User: The target is a Cyanophyceae protein containing a type IV restriction endonuclease Mrr domain.

Target sequence: MESKVFKQGNYIWECKSSHHSSGEIDLNYLKTAIKSVETRWEREGKPSGYYYVFPVNLITNTTRQELERFKQAYQGEVDINYYDREQVQKLIQNLSKLSDMKSLVDYIKQVWKV

Starting minibinder: SRRQRRRDKDVDDNLIELLPLLAYNQPDPDGPIDFDPRLIRLQRRFLRSLRRADPRLYREYRRAARRTRDPDRILFLAKQAGVRFALRRFYGQ

Modelled complex:
Amino acid sequence: MESKVFKQGNYIWECKSSHHSSGEIDLNYLKTAIKSVETRWEREGKPSGYYYVFPVNLITNTTRQELERFKQAYQGEVDINYYDREQVQKLIQNLSKLSDMKSLVDYIKQVWKV
Amino acid sequence: SRRQRRRDKDVDDNLIELLPLLAYNQPDPDGPIDFDPRLIRLQRRFLRSLRRADPRLYREYRRAARRTRDPDRILFLAKQAGVRFALRRFYGQ
């Protein structure tokens, strides 16, 4: 599993990929990753928002249930959102139509709360 | 094959480096770029990853970026290279 964390203001993006042959996120790895994030928040403080992004993987029913549990556990405290390959593909297609930096920045701000 | 799996990993790793670069906004979209050191590091990481994943596209970016001294244009060209790379990964173009 490859992972990158990016911060802007009090918002965090964590972008993850799994190279499993199915292209699906492994549930056990997700549970471990969420627990690690929760432990970090207990020690260092919670962000205002957290984006969990899986640009090359699909989210299955079991993985979605776990992500929804995570989101609901912090409702009102952390604005948790998650995106899979299909949503990233749509983003990339829309970005490909833009011809300058201002348009690209404006579109990203519209789609993501930053 | 082992070589194919390594190439697929390099491609997927570059996609992970691209998303933070796209998400990171400059303070004033209409003003001169006042680059945060974090944006510079994201751009450098992405470009190193792109060079491994798609050397031809990286060279195209390099040629275009050398024709300007405008940091905003250079950043846009880097983001555009990333978008073109992602299109090829998702759609084979």

Expert: All structures and effects here come from computational modelling of the interface, and none is confirmed by experiment.

User: What does Lys79Ile do in the binder's fourth helix?

Expert: The starting design cannot be placed reliably on the target, so Lys79 has no assignable contacts. The mutation is predicted to be strongly beneficial, and this candidate becomes the baseline. Ile79 rests against target Leu104, a hydrophobic partner that probably suits it better than it does a charged lysine.

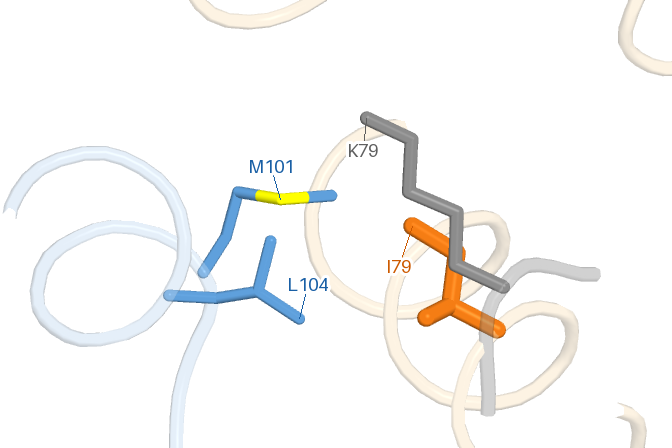
Lys79Ile beside target Met101 and Leu104, with the old side chain gray, the new one orange and target residues blue. In every panel, a dashed line is a polar contact in that particular model; the text goes by what most predictions agree on, which may be fewer bonds.

User: What about Tyr24Asn in helix 1?

Expert: Tyr24 lies against target Gln8 and Val114. The change is predicted to be neutral, so the baseline stays. Asparagine reaches the same residues, suggesting that the aromatic ring is dispensable.

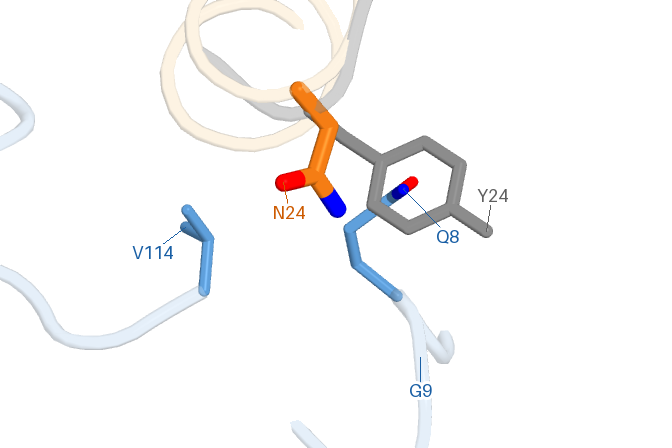
Tyr24Asn with target Gln8, Gly9 and Val114.

User: And Leu22Ile, in the same helix?

Expert: Leu22 contacts target Met101. The predicted effect is neutral, and leucine stays. Isoleucine only grazes target Met101 and Val105, so close packing here seems to matter little.

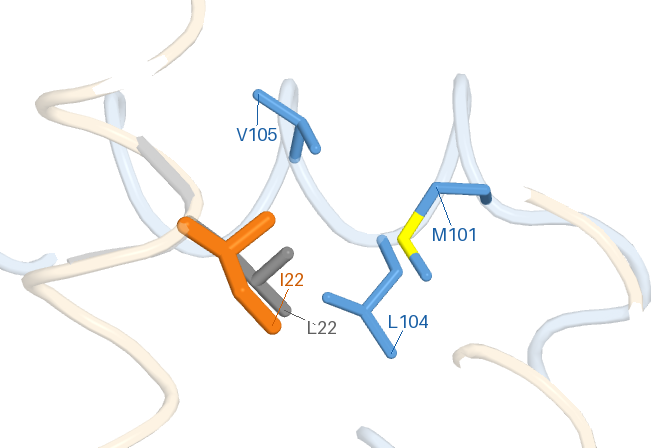
Leu22Ile near target Met101, Leu104 and Val105.

User: How does Asp30Leu fare, in the loop after helix 1?

Expert: Asp30 just brushes target Lys102. Replacing it is predicted to be strongly deleterious. The binder adopts a different pose, with Leu30 lightly touching target Pro55 and Val88. The original contact is too slight to explain this readily.

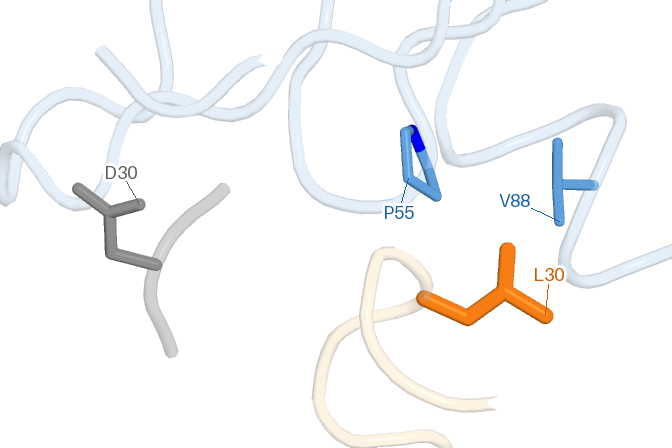
Asp30Leu near target Pro55 and Val88, with the old binder superimposed on the new pose.

User: What happens with Gln26Asp in that loop?

Expert: Gln26 sits against target Val105 and hydrogen-bonds to target Lys109 through both backbone and side chain. Aspartate is predicted to be highly deleterious. The pose changes and Asp26 finds no lasting partner, so a negative charge may be unwelcome despite the nearby lysine.

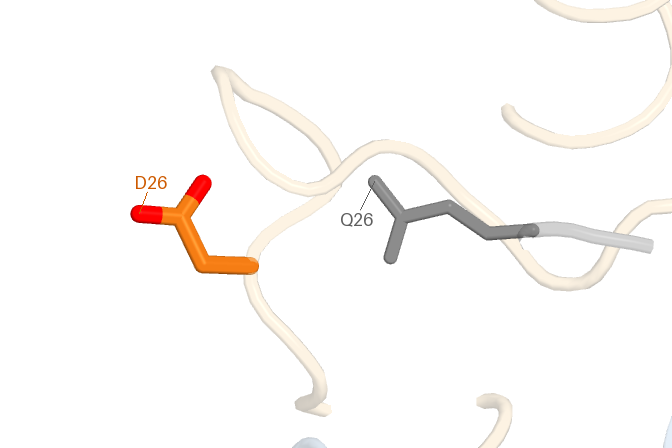
Gln26Asp with the old binder overlaid on the new pose and no target residue near enough to show.

User: And Arg38Leu in helix 2?

Expert: Arg38 forms a hydrogen bond with target Gln8. This mutation is predicted to be deleterious. Leucine makes no stable contact, while binder Leu22 loses target Met101 and binder Pro29 loses its backbone bond to target Lys102. Arginine's long, polar side chain may help hold this region in place.

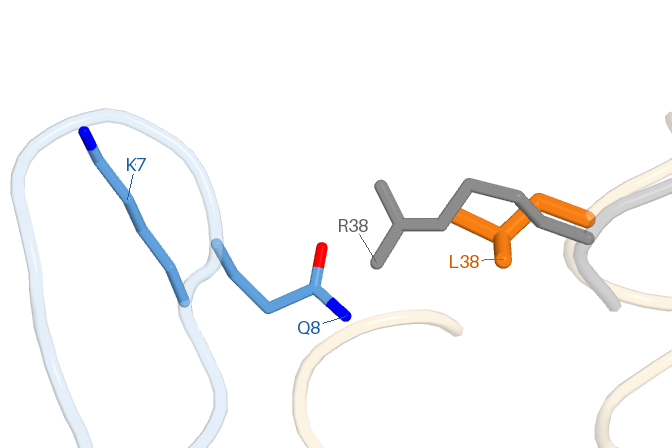
Arg38Leu with target Lys7 and Gln8.

User: What does Gln26Tyr do?

Expert: It replaces the loop glutamine that meets target Val105 and Lys109. The prediction is neutral, leaving the baseline unchanged. Tyrosine keeps the Val105 contact and the backbone bond to Lys109, suggesting that glutamine's side-chain hydrogen bond is optional.

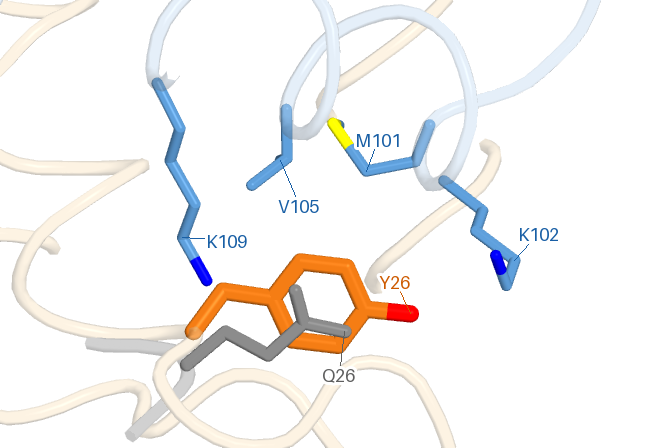
Gln26Tyr among target Met101, Lys102, Val105 and Lys109.

User: How about Phe76Tyr in helix 4?

Expert: Phe76 nestles against target Leu98, Ser99, Asp100, Met101 and Leu104. Adding the hydroxyl is predicted to be neutral, so phenylalanine stays. Tyrosine retains those contacts and hydrogen-bonds to the target backbone at Leu98 and Ser99. These bonds may only repay the cost of taking the hydroxyl out of water.

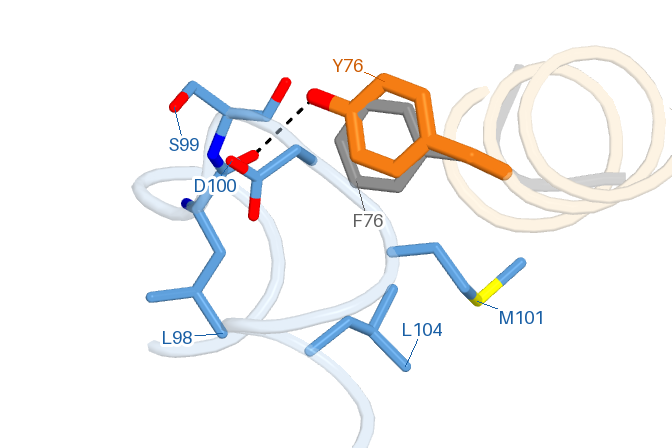
Phe76Tyr against target Leu98 through Met101, and Leu104.

User: What about Ala23Ile in helix 1?

Expert: Ala23 touches target Lys109 and Val114. This candidate's predicted effect is neutral, and it is not kept. Isoleucine additionally reaches target Ile108, but binder Gln26 loses its backbone bond to Lys109. These and other shifts across the interface may cancel out.

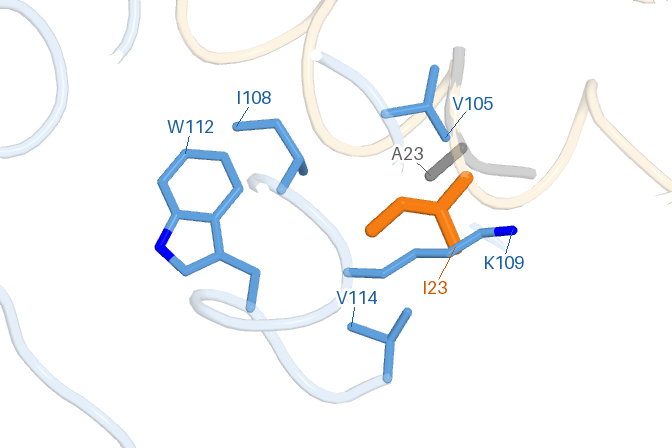
Ala23Ile with target Ile108, Lys109, Trp112 and Val114.

User: And Ala23Thr?

Expert: Starting again from alanine against target Lys109 and Val114, the change is predicted to be neutral. Threonine contacts target Ile108 and Lys109, and the same Gln26 backbone bond disappears. Extra bulk seems tolerated without helping, so alanine remains.

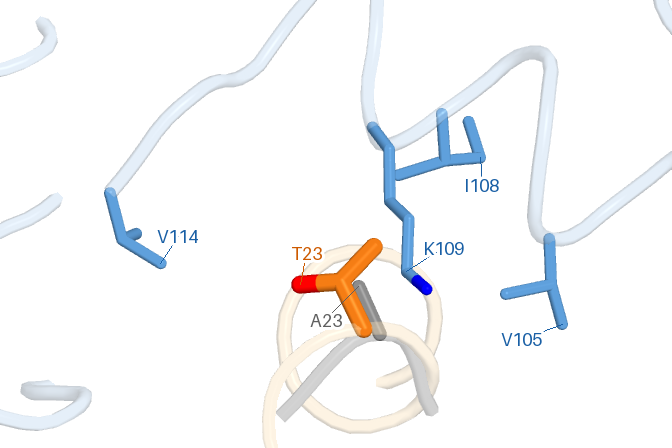
Ala23Thr with target Val105, Ile108, Lys109 and Val114.

User: Does Asp72Glu in helix 4 change anything?

Expert: Asp72 leans on target Met101. Lengthening it is predicted to be neutral, and the baseline holds. Glutamate keeps both the charge and the contact, which probably explains the similarity.

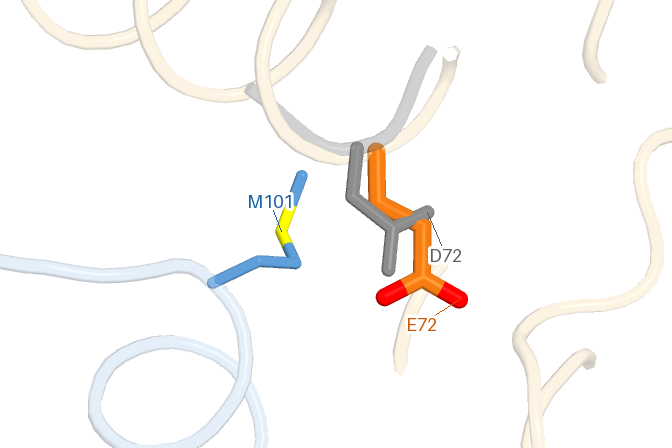
Asp72Glu beside target Met101.

User: What about Val83Lys, further along that helix?

Expert: Val83 fits against target Ile92, Leu95 and Ser96. Lysine is predicted to be severely deleterious. No reliable binding arrangement emerges, probably because a long, charged side chain is hard to bury on this largely hydrophobic helix face.

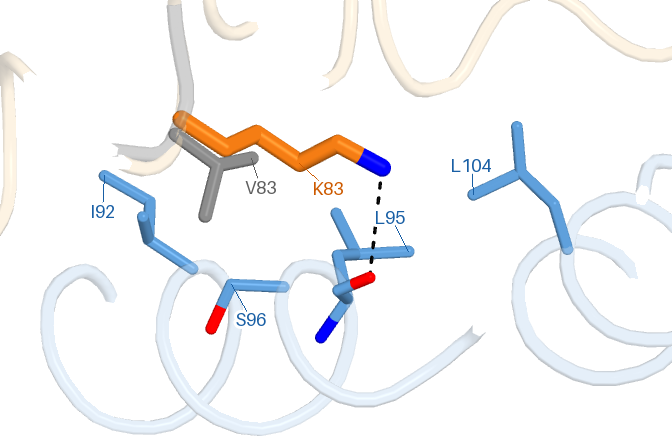
Val83Lys with target Ile92, Leu95, Ser96 and Leu104.

User: How does Gln26Glu fare?

Expert: Gln26 is the loop's contact with target Val105 and Lys109. The predicted effect is strongly deleterious, and the binder can no longer be placed with confidence. Glutamate is nearly glutamine's shape, aspartate also fares badly and bulky tyrosine is tolerated, so negative charge is the likely problem.

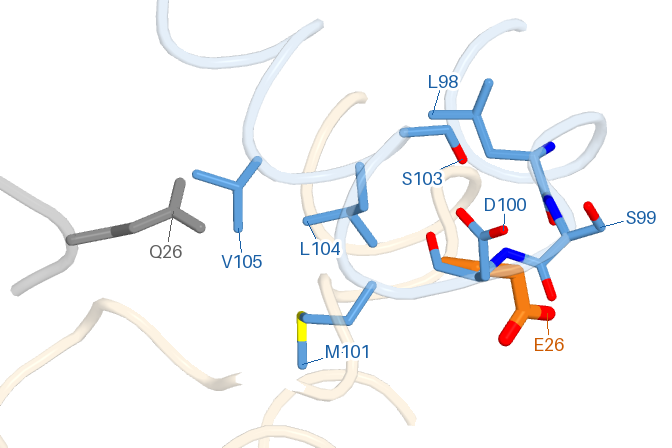
Gln26Glu overlaid on the earlier design's pose, with target residues including Met101, Leu104 and Val105.

User: And Tyr24His?

Expert: This helix 1 tyrosine contacts target Gln8 and Val114. Histidine is predicted to be neutral and is not adopted. It touches and hydrogen-bonds to Gln8 but gives up Val114. As with asparagine, the position appears to accept a smaller polar residue.

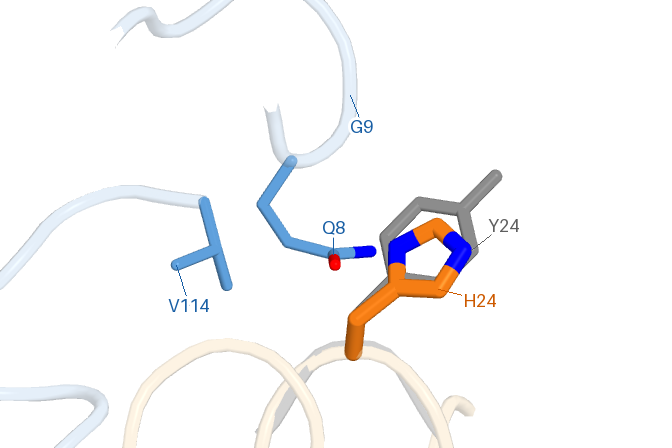
Tyr24His near target Gln8, Gly9 and Val114.

User: What does Pro20Ile do in helix 1?

Expert: Pro20 faces the target's aromatic cluster of Phe6, Trp13 and Trp112. The mutation is predicted to be beneficial and joins Ile79 in the baseline. Isoleucine meets the same rings. Among other shifts, binder Lys9 gains a salt bridge to target Glu2, and binder Leu19 a backbone hydrogen bond to Trp112. Removing proline, which lacks a backbone amide hydrogen, may regularize the helix while preserving hydrophobic contact.

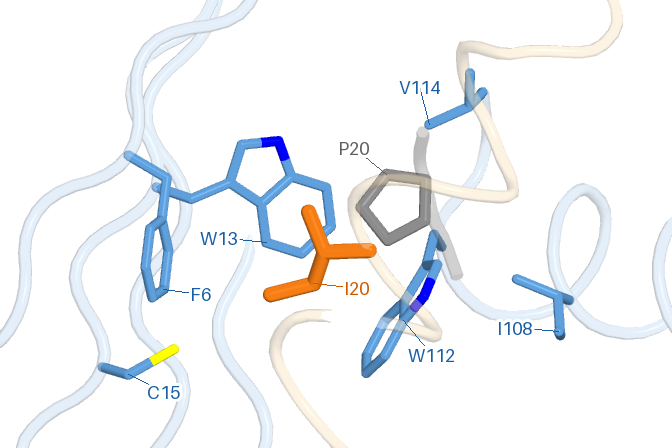
Pro20Ile among target residues including Phe6, Trp13 and Trp112.

User: What if it then changes by Ile20Leu?

Expert: Ile20 lies against target Phe6, Trp13 and Trp112. The swap is predicted to be neutral, so isoleucine stays. Leucine keeps these partners, although the new Lys9 salt bridge and Leu19 bond vanish. That suggests the earlier gain owes more to replacing proline with an aliphatic residue than to those bonds.

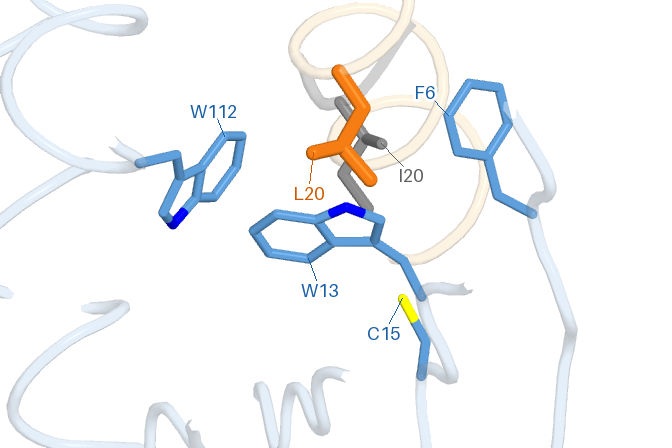
Ile20Leu with target Phe6, Trp13, Cys15 and Trp112.

User: How about Asp12Leu, earlier in helix 1?

Expert: Asp12 has no persistent contact with the target. Leucine is predicted to be beneficial, making this candidate the baseline. Leu12 and binder Ile16 now both meet target Pro55, and binder Lys9 reaches target Val56, though some contacts elsewhere are lost. A nonpolar side chain probably extends the helix's hydrophobic face onto this target loop.

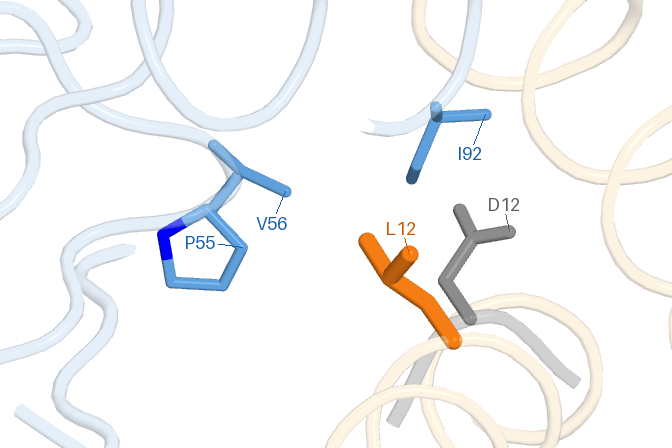
Asp12Leu beside target Pro55, Val56 and Ile92.

User: And Tyr91Phe, in the binder's C-terminal loop?

Expert: Tyr91 hydrogen-bonds to the backbone of target Pro55 and contacts target Arg85, Gln89 and Ile92. Removing its hydroxyl is predicted to be neutral, and tyrosine is retained. Phenylalanine settles against target Arg85, Val88 and Gln89, so ring packing appears sufficient without the bond.

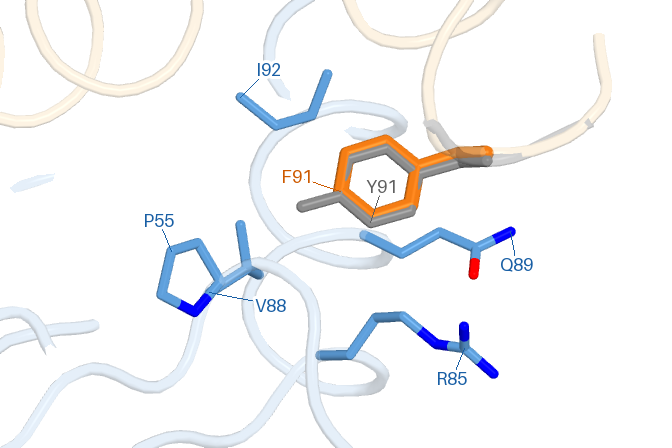
Tyr91Phe with target Pro55, Arg85, Val88, Gln89 and Ile92.

User: Which candidate ranks best overall?

Expert: The one carrying Asp12Leu/Pro20Ile/Lys79Ile, a combination predicted to be strongly beneficial relative to the start, with a confidently modelled interface.

Its sequence: SRRQRRRDKDVLDNLIELLILLAYNQPDPDGPIDFDPRLIRLQRRFLRSLRRADPRLYREYRRAARRTRDPDRILFLAIQAGVRFALRRFYGQ

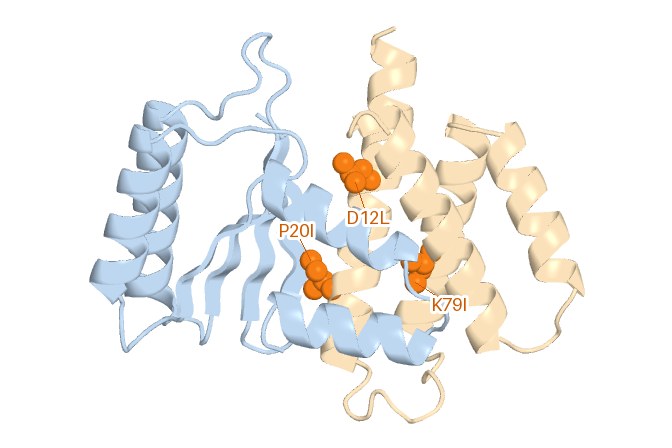
The final complex, with the target pale blue, the binder pale orange and side chains that differ from the start as orange spheres.

User: What does this target want from a binder?

Expert: The predictions favor hydrophobic faces on binder helices 1 and 4. On helix 4, that means isoleucine at 79 against target Met101 and Leu104, valine at 83 against target Ile92 and Leu95, and either phenylalanine or tyrosine at 76. On helix 1, it means leucine at 12 against target Pro55, and isoleucine or leucine at 20 against target Phe6, Trp13 and Trp112.

Between those helices, they favor an uncharged residue at binder position 26, aspartate over leucine at 30, and arginine at 38 to reach target Gln8. Binder positions 22, 23, 24, 72 and 91 tolerate the substitutions tried, and an added hydrogen bond does not by itself bring a gain. The predictions weigh against aspartate at 12, proline at 20 and leucine at 38, and most heavily against lysine at 79 or 83, an acidic residue at 26 and leucine at 30.